# Side-chain replacements in a nanobody against a cupin domain

An arginine projecting from a strand of the target met both CDR1 and CDR3 of the starting nanobody, while neighbouring loops of small residues faced CDR2. The target was a cupin type-1 domain-containing protein from unclassified Nitrososphaerota. All structures and all gains or losses in binding were computed, and none was checked by experiment.

Target sequence: MAGRGASQRARPEYFTGRVRLVEAARAGRGEATRVFDVRFYAGARTKLHSHTGPQVLVATAGSGSLVTYRRAGSRIVRVSRTRLSPGTAAYIPAGQLHTHGSTSAARMFSHIAVNLPARAGRESEAAWYDSDLSTYATRI

Starting nanobody: QVQLVESGGGLVQPGGRLRLSCAASGFTLPIDSMQWYRQSPGTERELVAAINLEIGRTDYGDSVKGRFTISRDNAKTTVYLEMNSLKPEDTATYYCSALVFDNEYWGRGTQVTVSS

Backbone model:
């Protein structure tokens, strides 16, 4: 993949387990779309988060899942779980709380992430929650 | 030189116990996970158990859940498979494997035979 950025280990405050990500493409100057190639090793997952713009995930290898949530008062409750296999795509609306990643300690999971612009064409930003083992990243 | 060495296989009666070990050596990068697979003649290799060495998350094949336990010794890069309530259907060659990023490494295997 010509023009890809350097591969780097993802920051542990946003992930559980080993994750490698590379910005695979960026829209031209002044444009807000960003594209990432993300690899989740051996059961790794994102922590709970949302984005200010929509996000598309396209699974490329391995076995993964996307889990969505909603707020119910002071609690976070699960709404859905979708398995992600190579070639499947998922659309995550702006503001949708979710986690995703590998479903197996024996396998990696990879996907392309397309982060679409937020309102007014601004770059999409993530809001992260510090998840614990009882609630989010341990359910794979 | 990367090496995975299985041990602990043998002949055991139905209902018995065995403990397999897999010692990893020669790896220059951290191992992400280690696994046990098994294969009987005429069948495809199947996952028995896996463990992520950093975070401790485990996964099991459906046929062994509740009977087998995978565990690790991170200081020595060794994983174990505790096999309880063994059945004749568990007879197979058991292979250790390790994942380092996208690379997969395999041991030579150890034979487990469950027979009365």
């Amino acid at each position: 993949m010509a023009g890809r950025g350097a591969s780097q280990r993802a920051r542990p405050e946003y992930f559980t387990g080993r994750v490698r990500l590379v910005e695979a493409a960026r829209a031209g100057r002044g444009e807000a779309t960003r594209v990432f190639d993300v690899r989740f090793y051996a059961g790794a997952r994102t922590k709970l988060h949302s984005h200010t713009g929509p996000q598309v995930l396209v699974a490329t290898a391995g076995s993964g899942s996307l889990v969505t949530y909603r707020r119910a008062g002071s609690r976070i409750v699960r709404v859905s779980r979708t398995r992600l296999s190579p070639g499947t795509a998922a659309y995550i609306p702006a503001g949708q709380l979710h986690t995703h990643g590998s479903t197996s300690a024996a396998r990696m999971f990879s996907h392309i992430a397309v982060n679409l612009p937020a309102r007014a064409g601004r770059e999409s930003e993530a809001a992260w929650y510090d998840s614990d083992l009882s609630t989010y990243a341990t359910r794979i | 030189q990367v090496q995975l060495v299985e041990s602990g296989g043998g002949l055991v009666q139905p209902g018995g116990r065995l403990r397999l070990s897999c010692a990893a050596s020669g790896f220059t990068l951290p191992i992400d996970s280690m696994q046990w697979y098994r294969q009987s003649p005429g069948t495809e290799r199947e996952l028995v158990a896996a463990i992520n060495l950093e975070i401790g998350r485990t996964d099991y094949g459906d046929s062994v859940k509740g009977r087998f336990t995978i565990s690790r010794d991170n200081a020595k890069t060794t994983v174990y498979l505790e096999m309880n309530s063994l059945k004749p259907e568990d007879t197979a060659t058991y292979y250790c494997s390790a994942l380092v990023f996208d690379n997969e490494y395999w041991g030579r295997g150890t034979q487990v035979t469950v027979s009365s």

Residues are numbered sequentially along each chain, not by an antibody scheme. Every replacement was made in the nanobody, and each mutant was compared with the parent sequence, meaning the best design up to that point.

## Arg57 to Leu

Arg57 in CDR2 formed a hydrogen bond to the backbone of target Gly43. Its replacement with Leu ranked better and was carried forward. Leu57 gave up that bond but lay against target Gly43, Ala105 and Ile140, and nanobody Asp102 gained a hydrogen bond to target Tyr41. A compact nonpolar side chain probably suited this uncharged patch better than a long, charged one.

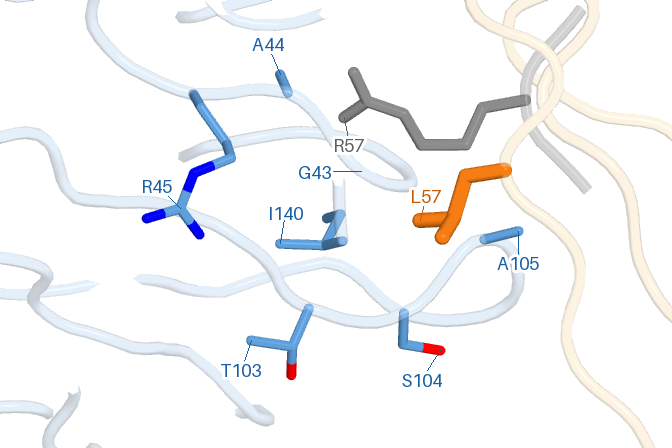
Arg57 to Leu, with the old side chain in gray, the new one in orange and target residues, including Gly43, Ala105 and Ile140, in blue. Here and below, any dashes link polar atoms that lie close in one sampled model; a bond that most other predictions lack is treated as absent in the text.

## Gln35 to Tyr

Gln35 in CDR1, which rested against target Ala106, was changed to Tyr. The mutant ranked far worse and was discarded. It could not be placed reliably on the target, perhaps because a rigid ring needed more room than the loop allowed.

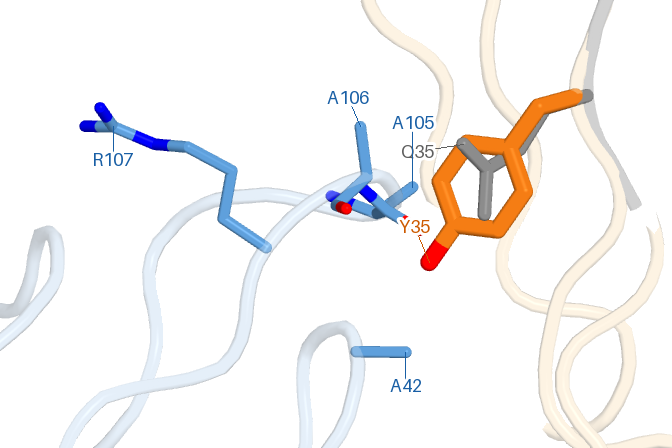
Gln35 to Tyr, laid onto the parent pose near target Ala105, Ala106 and Arg107.

## Ala50 to Glu

Glu replaced Ala50, a CDR2 residue in contact with target Ala105 and Ala106. This was predicted to be very harmful, and no dependable binding position emerged. A larger, charged group was probably hard to bury against alanine side chains, which cannot compensate for the water it loses.

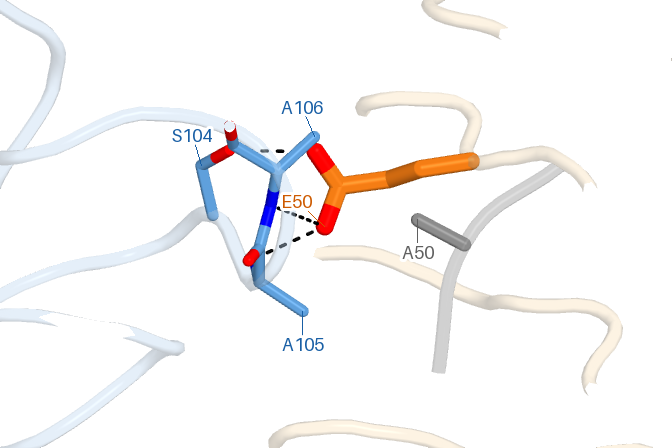
Ala50 to Glu beside target Ser104, Ala105 and Ala106.

## Asp59 to Tyr

Asp59 in CDR2 touched target Ser104 and was hydrogen-bonded to it. With Tyr in its place, the design ranked far below the parent sequence. The modelled complex was too uncertain to assign contacts, but a long aromatic side chain was unlikely to reproduce the bond made by a short carboxylate.

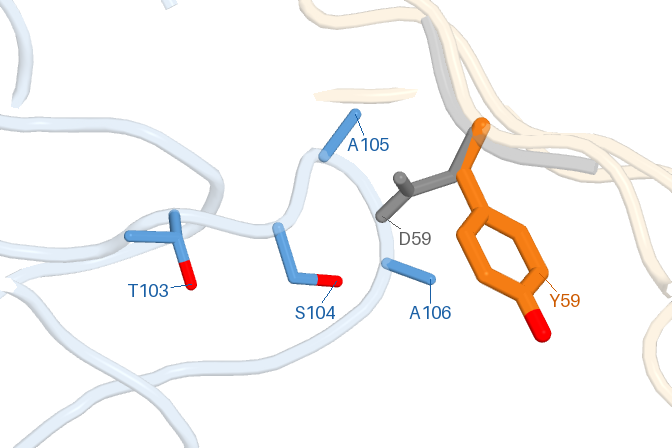
Asp59 to Tyr, laid onto the parent pose along target Thr103 to Ala106.

## Asp102 to Phe

In CDR3, Asp102 made a salt bridge with target Arg39 and a hydrogen bond to target Tyr41, which it also leaned against. Replacing it with Phe was predicted to be strongly harmful. No credible docking arrangement remained, plausibly because Phe could supply neither the charge nor the hydrogen bond.

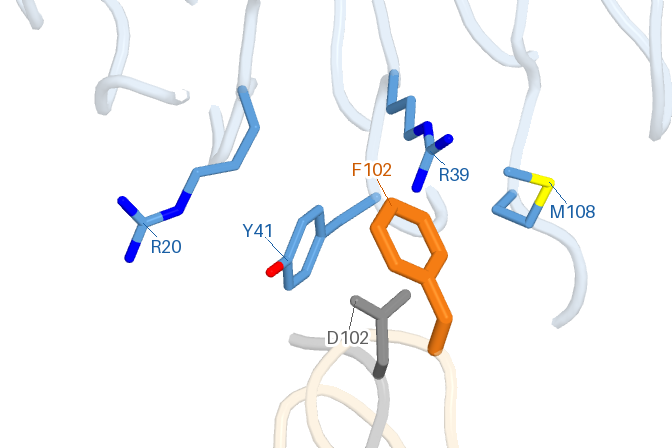
Asp102 to Phe with target Arg20, Arg39, Tyr41 and Met108.

## Pro30 to Val

Pro30 in CDR1, which touched target Arg18 and hydrogen-bonded to it through its own backbone, was changed to Val. The mutant ranked about level with the parent sequence, so Pro was kept. Val30 preserved the backbone bond, suggesting that this interaction did not require the proline ring.

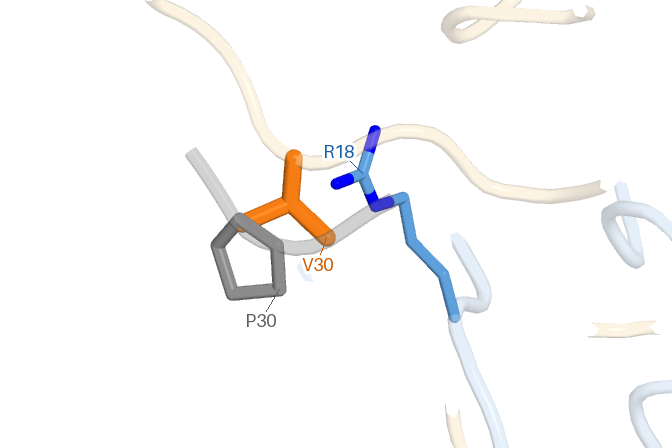
Pro30 to Val next to target Arg18.

## Leu29 to Met and Phe101 to Asp

This mutant combined Leu29 to Met in CDR1 with Phe101 to Asp in CDR3. Leu29 only grazed target Arg18, whereas Phe101 lay against target Arg18, Arg20 and Tyr41. The pair ranked worse and was dropped.

Met29 stayed marginal, while Asp101 formed a salt bridge with target Arg18 and a hydrogen bond to target Tyr41. These polar bonds may not have repaid the loss of the ring's broad contact, although the effects of the two replacements could not be separated.

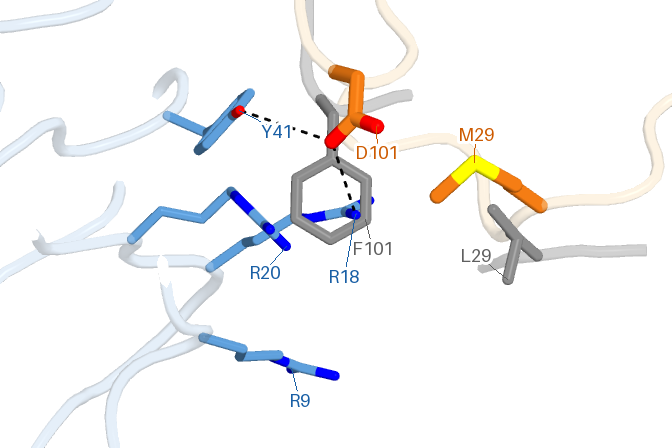
Leu29 to Met and Phe101 to Asp with target Arg9, Arg18, Arg20 and Tyr41.

## Phe101 to Tyr

Phe101, set against target Arg18, Arg20 and Tyr41, was next replaced with Tyr. The change was predicted to be helpful, and this mutant became the parent sequence. Tyr101 had the same partners, so the contacts alone did not explain the gain. Its hydroxyl may have suited the polar surroundings while the ring kept a flat face for the arginines.

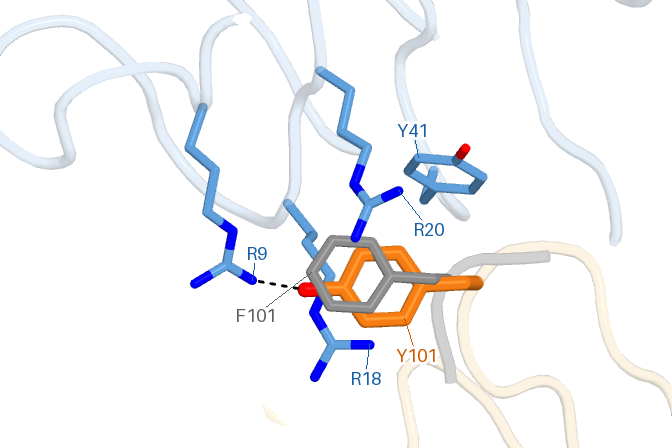
Phe101 to Tyr among target Arg9, Arg18, Arg20 and Tyr41.

## Ile51 to Phe

Ile51 in CDR2 made only glancing contact with target Ala105. Phe at this position ranked worse and was not retained. It remained just as peripheral, and nanobody Leu57 picked up a contact with target Gly43, neither of which accounted for the decline. The larger ring may have disturbed the nanobody's own packing.

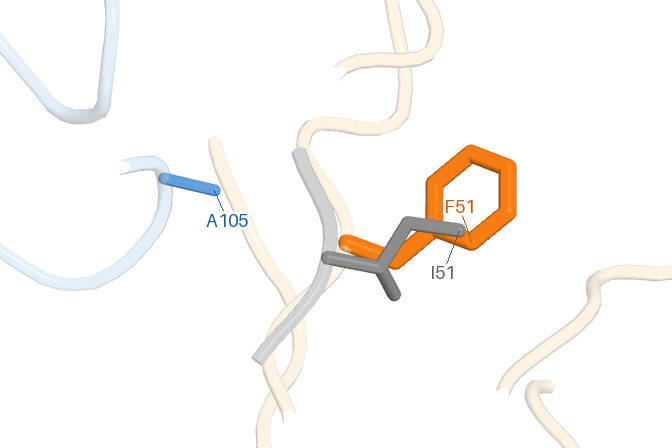
Ile51 to Phe near target Ala105.

## Ser33 to His

His was substituted for Ser33, the CDR1 residue hydrogen-bonded to the backbone of target Ala105. The mutant ranked far worse and had no well-defined position on the target. An imidazole ring was probably too large for a spot so near the target's main chain.

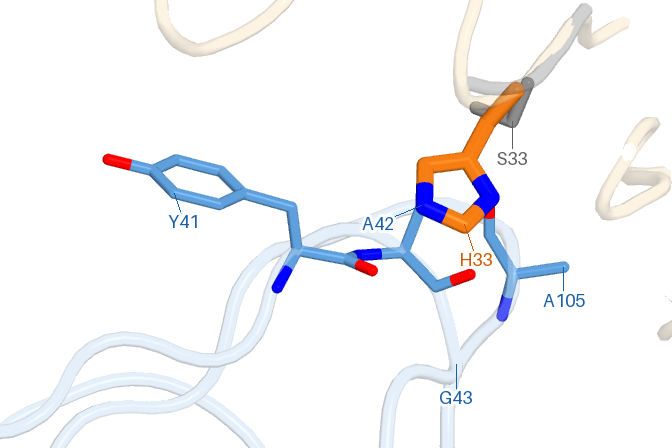
Ser33 to His, laid onto the parent pose near target Tyr41, Ala42, Gly43 and Ala105.

## Tyr101 to Gln

Tyr101 contacted target Arg18, Arg20 and Tyr41 in the parent sequence. Its replacement with Gln was predicted to do great harm, and the resulting complex was unreliable. Gln can form hydrogen bonds but has no ring, which suggested that polarity could not stand in for an aromatic surface here.

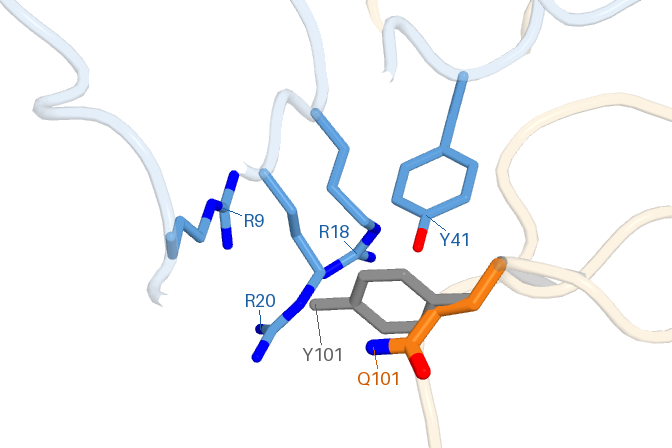
Tyr101 to Gln with target Arg9, Arg18, Arg20 and Tyr41.

## Ser33 to Asn

Ser33, with its hydrogen bond to the backbone of target Ala105, was changed to Asn. The ranking fell steeply, and no trustworthy binding mode was found. Even a modestly larger polar group apparently could not match the fit of the serine hydroxyl.

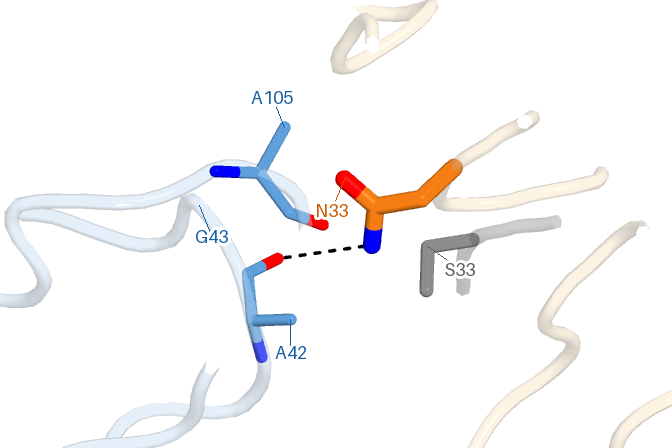
Ser33 to Asn beside target Ala42, Gly43 and Ala105.

## Leu57 to Tyr

In the model of the current parent sequence, Leu57 rested against target Ala105 and Arg139. A mutant carrying Tyr there ranked worse, so Leu stayed. Tyr57 contacted target Gly43 instead, and its longer, flat side chain may have fitted the patch less closely than branched Leu.

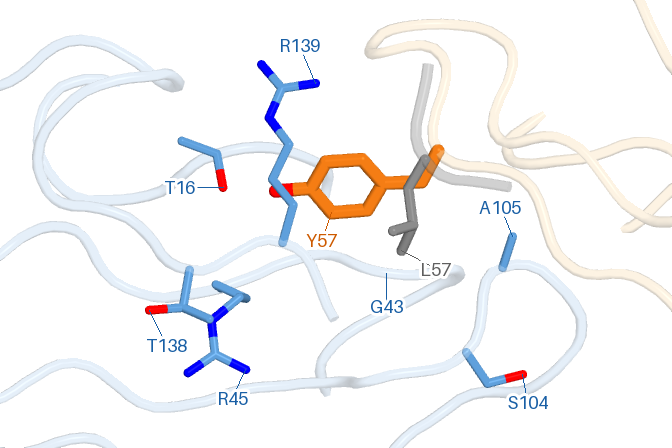
Leu57 to Tyr with target residues including Gly43, Ala105 and Arg139.

## Pro30 to Gly and Tyr101 to Ser

Pro30, whose backbone bonded to target Arg18, was changed to Gly, and Tyr101, which met target Arg18, Arg20 and Tyr41, was changed to Ser. Together they were predicted to be very harmful. Gly30 had no consistent contact with the target, and Ser101 made only a hydrogen bond to target Arg18. Loss of the ring was a likely contributor, given the Gln101 result, but a more flexible CDR1 could also have played a part.

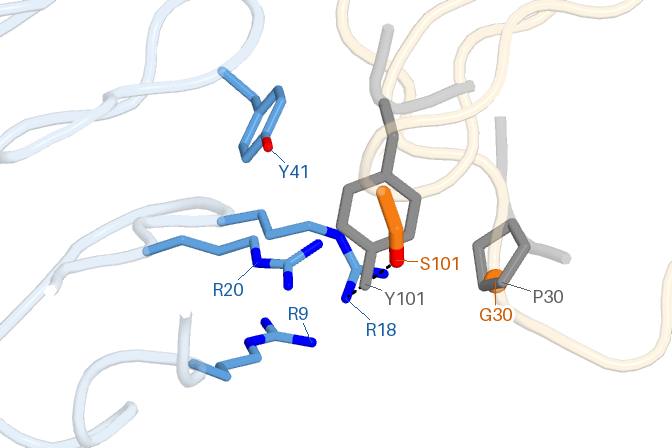
Pro30 to Gly and Tyr101 to Ser with target Arg9, Arg18, Arg20 and Tyr41.

## Pro30 to Ser and Asn52 to Ala

Pro30 to Ser was paired with Asn52 to Ala in CDR2. Pro30 had its backbone bond to target Arg18, and Asn52 was hydrogen-bonded to the backbone of target Ala42. The mutant ranked better, and both replacements entered the parent sequence.

Ser30 kept the backbone bond and added a side-chain hydrogen bond to target Arg18, while Ala52 nestled against target Ala42 and Ala105. Elsewhere in the nanobody, Gln35 gained a hydrogen bond to the backbone of target Ala106, Leu57 reached target Thr103, and Asp59 met target Ala105. The smaller residue at position 52 may have let the target loop settle closer, but neither replacement was tested alone, so the gain belonged to the pair.

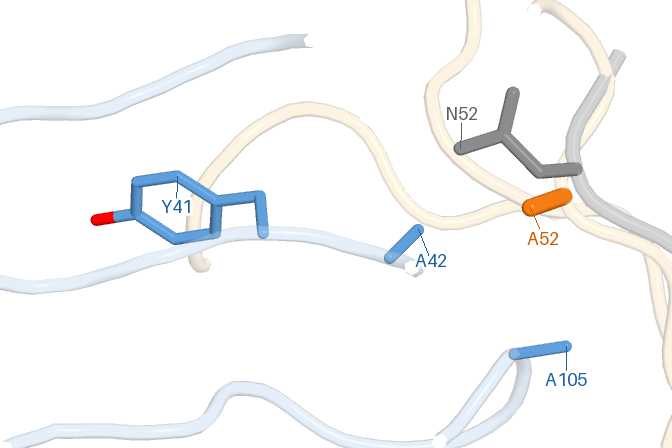
Asn52 to Ala beside target Tyr41, Ala42 and Ala105.

## Asn103 to Lys

Nanobody Asn103 in CDR3, which had no lasting contact with the target, was replaced with Lys. The change was predicted to be harmless but brought no gain, and it was not adopted. Lys103 also stayed clear of the target, which probably explained why the added charge mattered little.

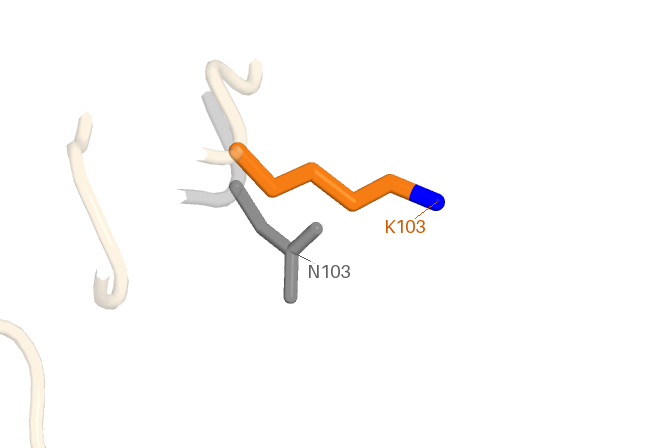
Asn103 to Lys, with no target residue near enough to be drawn.

## Ser33 to Tyr

Ser33, still bonded to the backbone of target Ala105, was changed to Tyr. This mutant ranked far worse, and its placement on the target was unresolved. As with His and Asn, the likely cause was too much bulk where the two proteins approached closely.

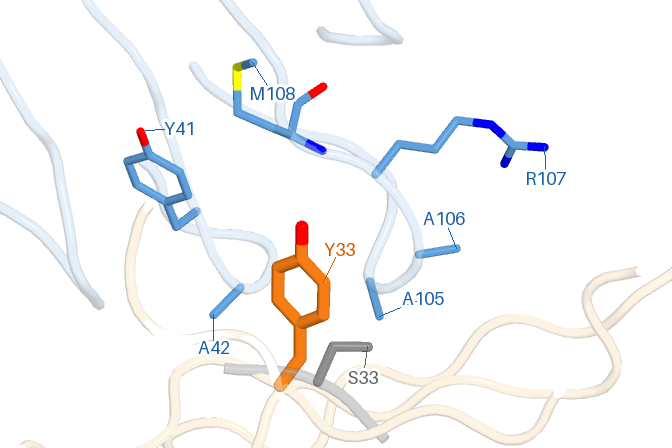
Ser33 to Tyr with target residues including Tyr41, Ala42, Ala105 and Ala106.

## The final design and what the target favors

The best design carried Pro30 to Ser, Asn52 to Ala, Arg57 to Leu and Phe101 to Tyr. It ranked far better than the starting nanobody, and its interface was predicted with moderate confidence.

Final nanobody: QVQLVESGGGLVQPGGRLRLSCAASGFTLSIDSMQWYRQSPGTERELVAAIALEIGLTDYGDSVKGRFTISRDNAKTTVYLEMNSLKPEDTATYYCSALVYDNEYWGRGTQVTVSS

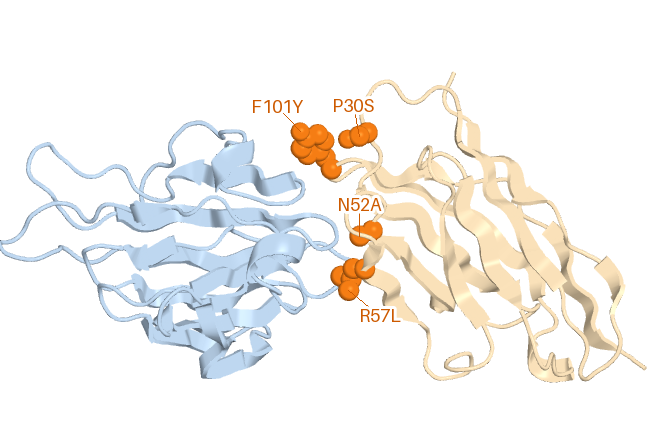
The whole final complex, with the target in pale blue, the nanobody in pale orange and the side chains that differ from the start as orange spheres.

Against the target's arginine-rich strands, the predictions favored an aromatic ring accompanied by acidic residues. Nanobody position 101 did best with Tyr, followed by Phe, lying against target Arg18, Arg20 and Tyr41. Nanobody Asp102 paired with target Arg39 and Tyr41, and nanobody Asp32, which was never varied, paired with target Arg18. Position 30 bonded to that same arginine through its backbone as Pro, Val or Ser.

Against the target loops around Ala42 and from Thr103 to Ala106, the predictions favored a close fit by small or medium side chains. In the nanobody, Ala50, Ala52 and Leu57 supplied nonpolar contact, while Ser33, Gln35 and Asp59 supplied hydrogen bonds, largely to the target's backbone.

The predictions argued against added bulk at nanobody positions 33, 35, 51 and 59, Glu at 50, and Arg or Tyr at 57. They also argued against giving up the carboxylate at 102 or trading the ring at 101 for a smaller polar group, even one able to form a salt bridge.